Engineer: The target is a Topo IIA-type catalytic domain-containing protein from Alphaproteobacteria.

Target sequence: MSKNVVAPPPPKAPEIEPVELREALEERYLAYALSTIMHRALPDVRDGLKPVHRRLLHVMQLLRLDPNAAFKKSAKIVGDVMGGYHPHGDQSIYDALVRLAQDFSSRYPLVDGQGNFGNIDGDGAAAYRYTEARMTDVAGLLLDGLDEDTVDFRPNYDGSVQEPVVLPGAFPNLLANGATGIAVGMATSIPPHNAAELCDAALHLIKFPNAGVDKLAQFVIGPDFPTGGIVIDSRDSIVEAYRTGKGGFRVRARWTQEELGRGGWQIVITEIPYMVQKSKLIERVA

Starting minibinder: MIFSKDKKPVLSFFARKNEDGDYYLIFFVYNPLDDKTIERLEKIFEYIKRFGGSNFSRKRVLIR

A model of the two together, with the target as the first chain:
Amino acid sequence: MSKNVVAPPPPKAPEIEPVELREALEERYLAYALSTIMHRALPDVRDGLKPVHRRLLHVMQLLRLDPNAAFKKSAKIVGDVMGGYHPHGDQSIYDALVRLAQDFSSRYPLVDGQGNFGNIDGDGAAAYRYTEARMTDVAGLLLDGLDEDTVDFRPNYDGSVQEPVVLPGAFPNLLANGATGIAVGMATSIPPHNAAELCDAALHLIKFPNAGVDKLAQFVIGPDFPTGGIVIDSRDSIVEAYRTGKGGFRVRARWTQEELGRGGWQIVITEIPYMVQKSKLIERVA
Amino acid sequence: MIFSKDKKPVLSFFARKNEDGDYYLIFFVYNPLDDKTIERLEKIFEYIKRFGGSNFSRKRVLIR
């Protein structure tokens, strides 16, 4: 079932060729099979994007919604994605746009939203006729190079236009923003990470292509969640999770005590664990 | 990003599923990098580090 027993060494001289060739072919075949059978549910490992998110960014680029541009109605963006690229319900497209804009859902939001995009309490976003959006600088980094023939394009669902297979930019979106997905025979749960730490690890790997997980974990010290919190696992446990792919990460809330007037006080929870609703956390501490 | 004539990515970050169905962190360089590509990547990464690392001074891992 699983094709990955141990993290392979970086590709290199002929002496590692048989094992890494087999793994490279199996990984490419698996990625191809997933893209043809279950492309909606799992991100592409190269840019960390599911098809709906990539289509959103591509459309926003075609609409010239750069970070300095005027915001545009979400209805226009959703309509163009649905009409040209994503022949499914408009609500699922809008839900995807909203998640890219929420700084409690995405560590490095790709969408800059104007209007009610929901909150950490579980309140939903306003309907798409009432919100506006444009891209963030991070989205621009993912799109960098797209107009320079850097990636393959393929026909859309009816052959009328082309769409990119993957976004070419160097921003490490898969690991920075994380990913979740469930498909037949496969599941992924990748926590978000600090982009600066990822870049330091990447710079080291460029210079030392044979660097192992233990060394790279000196740069990437653990997950970095958009809601904050404190990872309480030991250093050895974190490194073992990176080495083996097993284990989870325990995250504790961060809080402070505030003095109220007239001798009162209260606990202010300033950061809650990722994907935990504020109301449910309050129930547990009450 | 600059690609070779084969339109291959020059650097990727990914997780790979192990035999037990869990993932572990893997960084992978797909192709040898020329000096121009390395220089471009270094500039982009230094830019990312400026905004991507703004919160790194706050302790977020209790046990180091």

Analyst: Every structure and binding outcome here is a computed prediction, not a measurement.

Engineer: How does a mutant with M1N, Y24M and L25F compare with the starting binder?

Analyst: It ranks worse, so the start remains the incumbent. Binder M1, in the opening loop, rests on target A170, while Y24 and L25, in the second strand, lie against target G245 and Y242. The mutant has no reliable placement, so its contacts are unknown. Changing these packing side chains may spoil the fit, but no single edit can be blamed.

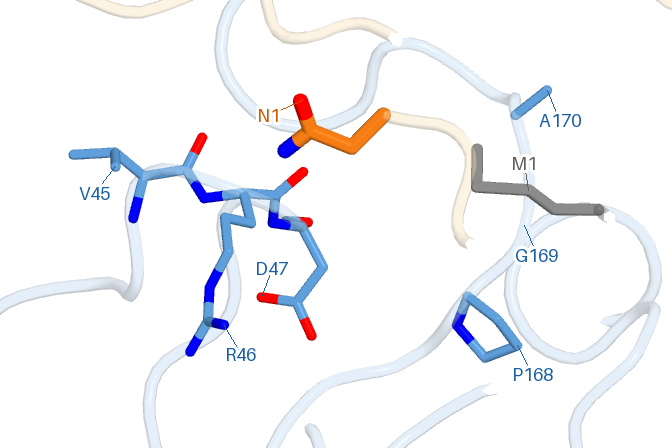
M1N overlaid on the earlier pose near target R46, P168 and A170, with the old side chain gray, the new one orange and target residues blue. Each close-up shows one of several predicted models, with close polar atoms joined by dashes; the text counts only contacts that most of the models share.

Engineer: What about F45I with I63L?

Analyst: Predicted affinity falls, and the model cannot dock the mutant with confidence. Binder F45, on the helix, covers target A170, C199, A202 and L203, whereas I63 in the tail only grazes target R235. Isoleucine branches close to the backbone and may suit that helical position poorly, though the tail edit could also contribute.

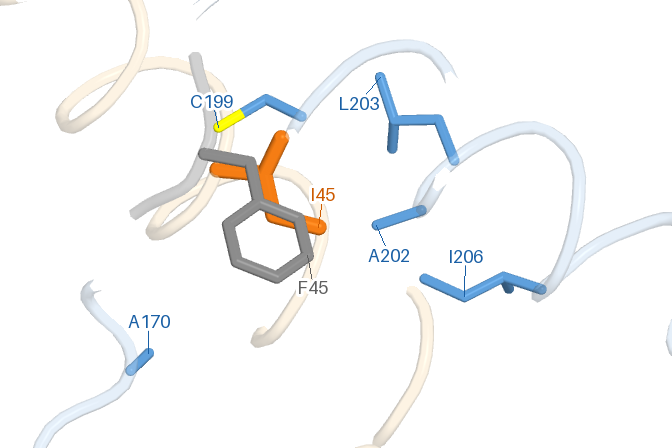
F45I beside target A170, C199, A202 and L203.

Engineer: And M1Q, L33G and R60Y together?

Analyst: That mutant ranks worse, with an uncertain pose. In the incumbent, M1 touches target A170, loop residue L33 packs against target I206, and R60 in the tail forms salt bridges with target E197 and D224. Glycine has no side chain to pack and tyrosine has no positive charge, so either change could plausibly hurt.

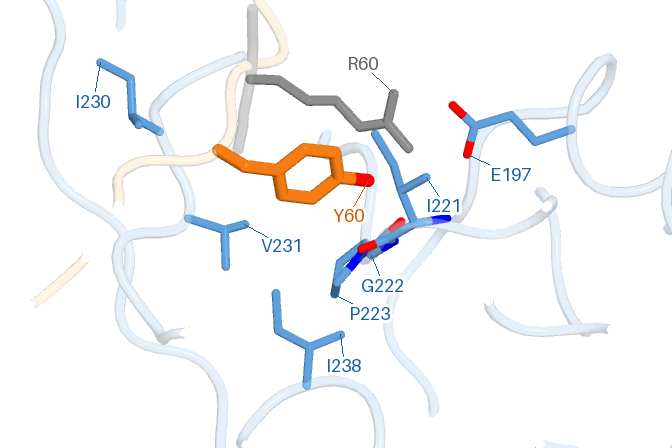
R60Y overlaid on the earlier pose near target E197, I221 and P223.

Engineer: Where do R16N and E42D leave us?

Analyst: With lower predicted affinity and the same incumbent. Binder R16, in the first strand, has no lasting target contact, while E42 on the helix leans on target L203. Aspartate keeps the charge but is shorter and less favorable in helices. That may matter, but there is no dependable mutant pose to check.

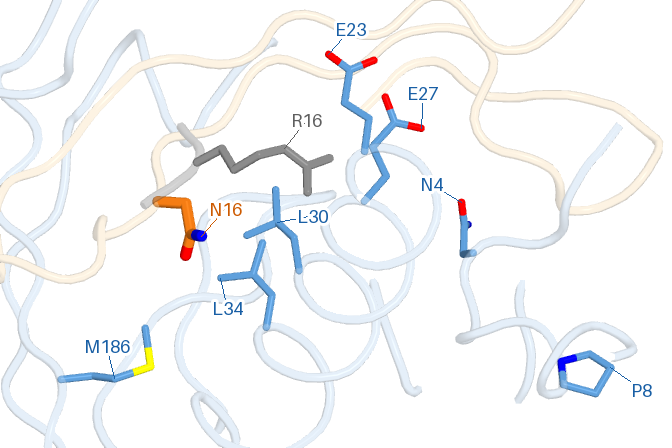
R16N, shown with target E23, E27 and M186.

Engineer: What happens with S4D, F27I and F45L?

Analyst: Predicted affinity rises sharply, and this mutant becomes the incumbent. Binder position 4 stays clear of the target. In the second strand, F27 lay on target L205 and L216, whereas I27 sits on A202. On the helix, L45 keeps target C199, A202 and L203 but leaves A170.

The binder shifts, bringing its L25 to target H193, E46 to L203 and I48 to A170. Its L33 leaves target I206, I44 leaves A170, and R40 loses a salt bridge with target D144. Smaller aliphatic side chains may seat better than aromatic rings against this target helix, although the edits are not separated.

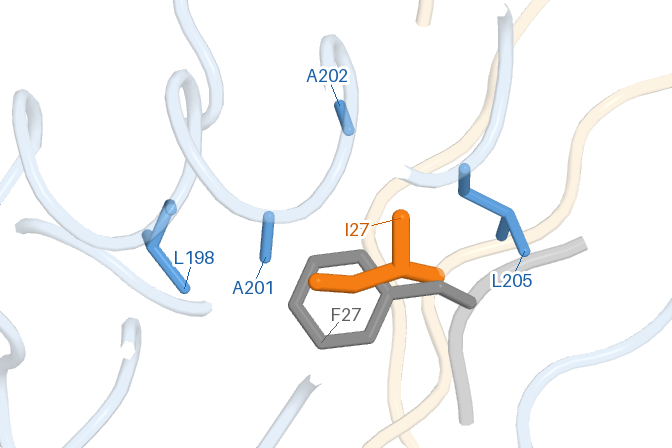
F27I near target L198, A202 and L205, with the old binder overlaid on the new pose.

Engineer: How does the incumbent take K8M and D22N?

Analyst: The mutant ranks far worse and has no trustworthy pose. Each edit removes a charge, from the binder's opening loop and second strand respectively. Neither original residue holds a steady target contact, so the contacts don't explain the drop.

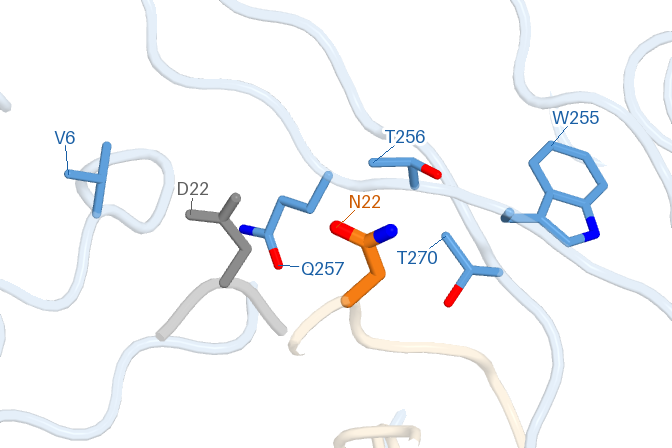
D22N overlaid on the earlier pose, shown with target W255, T256 and Q257.

Engineer: Suppose the tail gets R58E and V61E.

Analyst: The ranking is about level, so neither is kept. Binder R58 hydrogen-bonds to the backbone of target P226, and E58 has no stable partner. V61 only brushes target I230 and V231, while E61 packs on I230 in a shifted pose. The loss and gain may offset each other, or both may matter little.

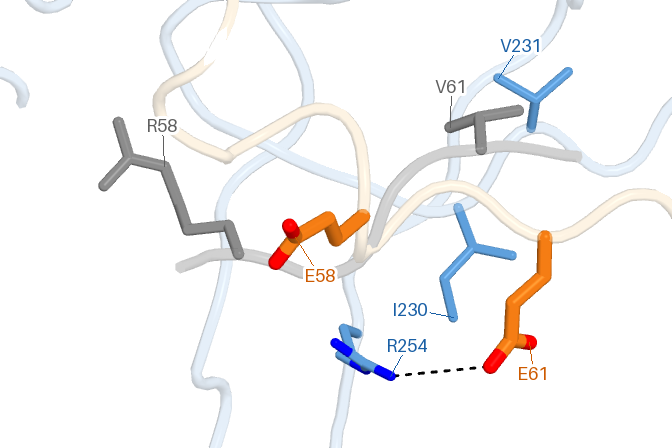
V61E and R58E near target I230, V231 and R254, with the old binder overlaid on the new pose.

Engineer: What do E19D and I27M do?

Analyst: They lower predicted affinity steeply. Binder loop position 19 makes no steady contact either way. M27 keeps isoleucine's contact with target A202 and adds A201. As the pose moves, binder K7, Y23 and K59 gain contacts, but L25 leaves target H193 and E46 leaves L203. Compact, branched isoleucine may hold this strand better than flexible methionine, though an effect of E19D cannot be excluded.

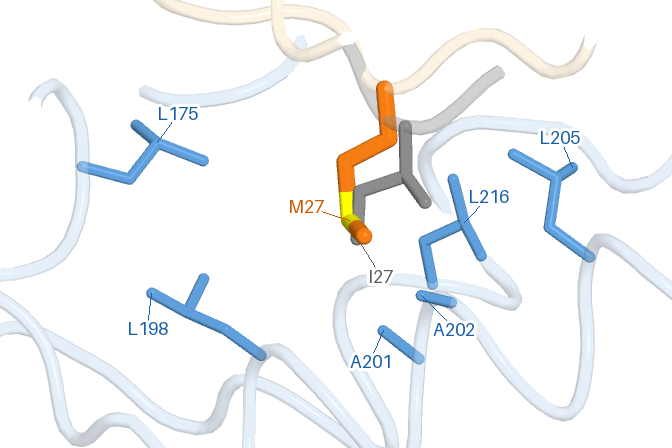
I27M among target A201, A202 and L205.

Engineer: How about F28E plus E46D?

Analyst: Predicted affinity is essentially unchanged, and the incumbent stays. Position 28, in the binder's second strand, has no consistent target contact as either residue. On the helix, the shorter D46 only skims target L203, where E46 packed. The pose shifts, but that contact appears dispensable here.

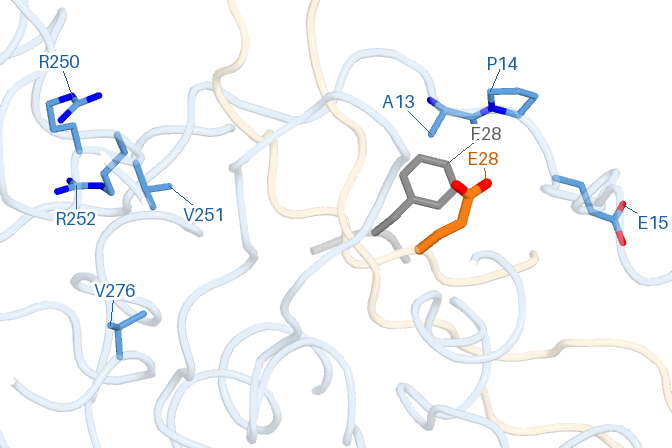
F28E, shown with target R250, V251 and R252.

Engineer: And K7E with Y30F?

Analyst: This one ranks far worse, with no convincing placement. Binder K7 packs against target D149 and T150 and forms salt bridges with D149 and D152. Glutamate would bring a negative charge to that acidic loop, making repulsion a likely explanation. Binder loop residue Y30 has no steady target contact, but losing its hydroxyl is not tested alone.

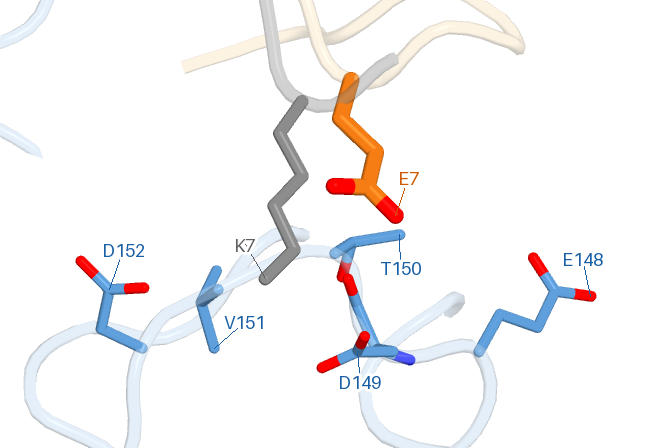
K7E overlaid on the earlier pose beside target D149, T150 and D152.

Engineer: What comes of F13Y, R60L and I63L?

Analyst: A large fall in predicted affinity. In the binder's first strand, Y13 touches the same target residues as F13, namely P172, L175, L198 and A202, but brings a hydroxyl into nonpolar surroundings. L60 gives up arginine's salt bridges with target E197 and D224 and its hydrogen bonds to the G222 and P223 backbone. L63 loses isoleucine's contact with target Q266.

In the shifted pose, binder R58 reaches target I221 and P223, and binder K7 reaches V151. Burying the hydroxyl and losing the charge pairs are both plausible costs.

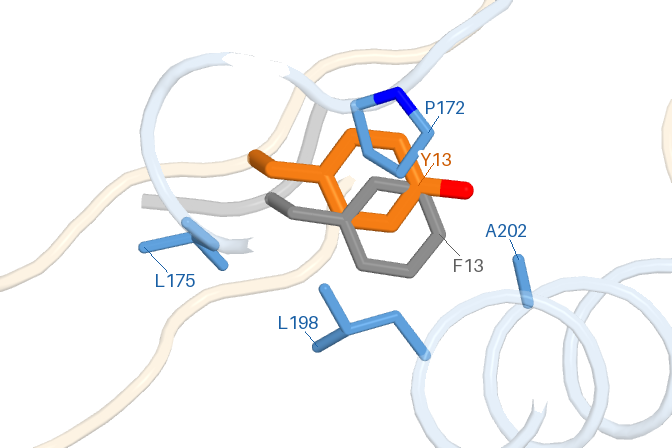
F13Y among target P172, L175, L198 and A202, with the old binder overlaid on the new pose.

Engineer: How do K49L and I63V fare?

Analyst: Far worse than the incumbent in the ranking. On the binder helix, L49 still packs against target A196, C199 and D200 but cannot make lysine's salt bridge with D200. Binder position 63 trades target Q266 for I232. With the pose displaced, binder F56 gains target Y108, and G52 loses its backbone hydrogen bond to target N194. The result suggests that packing alone does not replace the charge at 49, though the tail changes too.

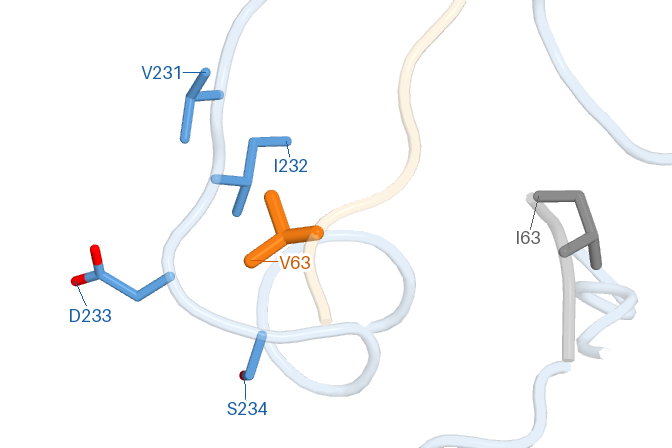
I63V near target V231, I232 and D233, with the old binder overlaid on the new pose.

Engineer: What about F14S and L25P in the strands?

Analyst: The mutant ranks better and takes over as incumbent. Binder F14 makes only glancing contact with target V45, L174 and L175, whereas S14 hydrogen-bonds to the V45 backbone. P25 keeps leucine's contact with target L175 and exchanges H193 for Y242.

The pose adjusts so that binder N18 bonds to the target T244 backbone and binder D20 pairs with target K246, while E46 leaves target L203. Proline often disrupts strands, but here the smaller side chains may let this edge approach its polar partners. The gain belongs to the pair.

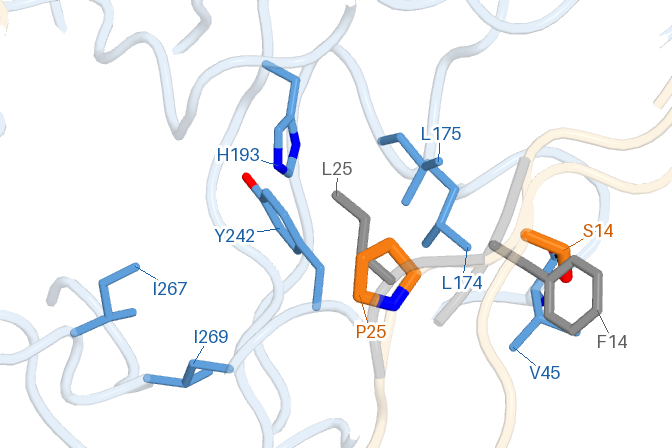
L25P and F14S near target V45, L175, H193 and Y242.

Engineer: Does anything change with D22E and L62F?

Analyst: Predicted affinity holds roughly steady, so these are not carried forward. Binder position 22 stays at the fringe of target G245 and K246. In the tail, L62 hardly meets target V231, while F62 packs against I221, G222, V231 and I238. The pose shifts, and binder E19 gains a salt bridge with target K246. The contacts don't explain why these additions bring no benefit.

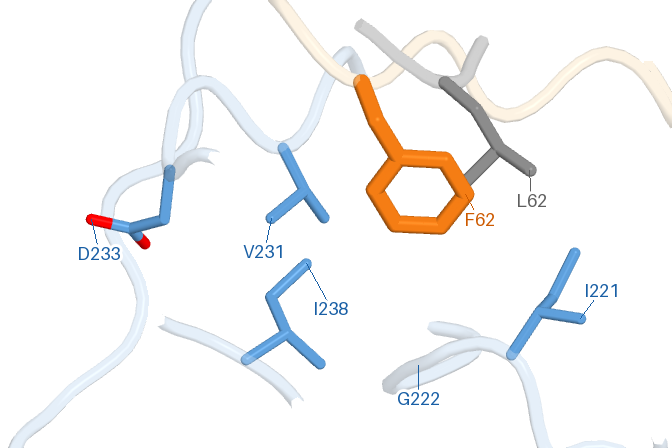
L62F near target I221, V231 and I238, with the old binder overlaid on the new pose.

Engineer: And F28E combined with I48T?

Analyst: Predicted affinity rises, giving a new incumbent. Binder position 28 just grazes target L205 before and after. On the helix, T48 keeps target F171 and C199 but releases A170 and P172. The binder resettles, with F3 reaching target V166, K7 reaching V151 and E46 regaining L203, while F51 leaves target V138.

A smaller residue at 48 may let the helix sit more comfortably. F28E made little difference alongside E46D, which hints at I48T as the cause, but that was a different background.

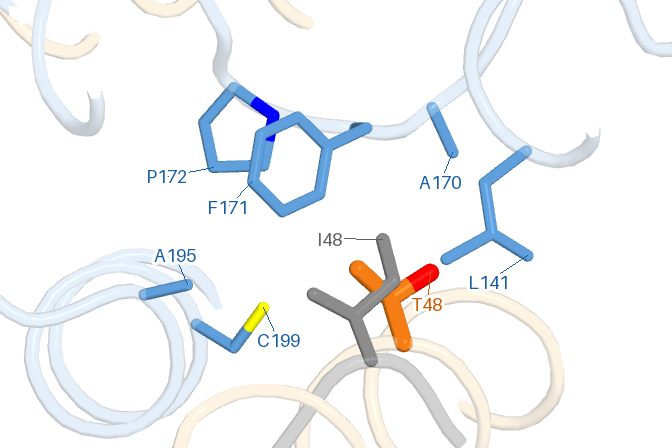
I48T near target A170, F171, P172 and C199.

Engineer: What is the effect of K49A and R60L?

Analyst: That mutant ranks worse and is set aside. Binder A49 retains target A196 and C199 but loses D200, salt bridge included. In this incumbent, R60 only packs on target I230, and L60 moves to I221 and V231. Binder Y24, F51 and R58 gain contacts, but E46 leaves target L203, and binder G53 and S54 lose backbone hydrogen bonds to target N194. As with K49L, losing the lysine accompanies a decline, again with a second edit present.

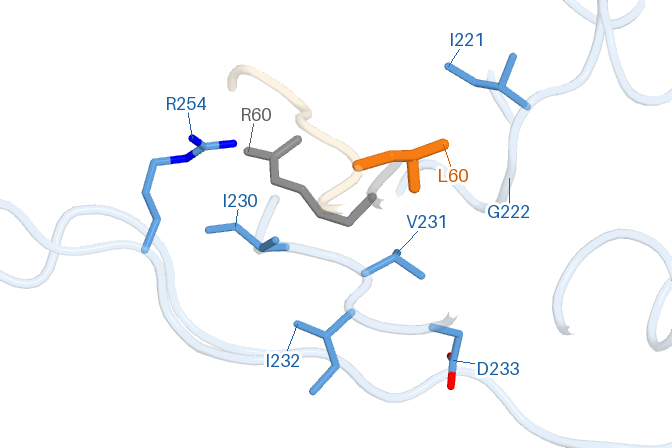
R60L near target I221, I230 and V231.

Engineer: Which design is best overall?

Analyst: The one carrying S4D, F14S, L25P, F27I, F28E, F45L and I48T. It ranks far better than the start, and its interface is predicted with confidence.

Final sequence: MIFDKDKKPVLSFSARKNEDGDYYPIIEVYNPLDDKTIERLEKILEYTKRFGGSNFSRKRVLIR

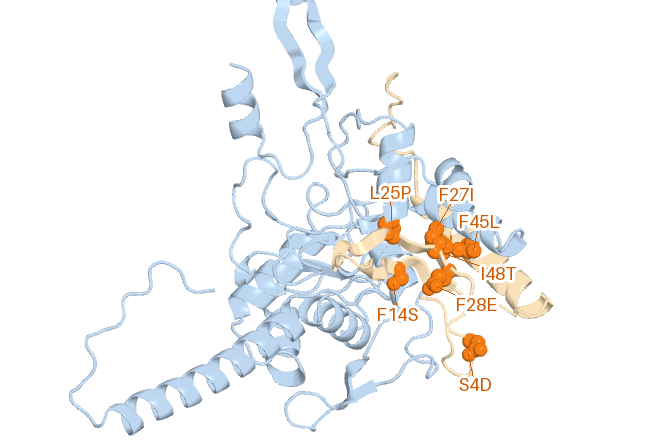
The final complex, with the target pale blue, the binder pale orange and side chains that differ from the start as orange spheres.

Engineer: So what does this target want from a binder?

Analyst: The predictions favor a nonpolar core of moderate bulk against the target helix spanning L198 to I206. Binder F13 fits among target P172, L175, L198 and A202, while I27 and L45 meet around A202. Binder L11, V29, I38 and L41 extend that packing. Smaller residues are favored nearby, with S14 by target V45, P25 on L175 and Y242, and T48 on F171 and C199.

Around that core, the predictions favor complementary charges: binder K7 for target D149 and D152, K49 for target D200, and D20 for target K246. The backbone of binder G52 to S54, just where the helix ends, hydrogen-bonds to target N194.

They disfavor mutants with an acid at binder position 7, an uncharged residue at 49, tyrosine at 13, methionine at 27, isoleucine at 45, or arginine replaced at 60. Added bulk at 62 brings no evident gain. Every mutant combines edits, so these single-position preferences remain inferences.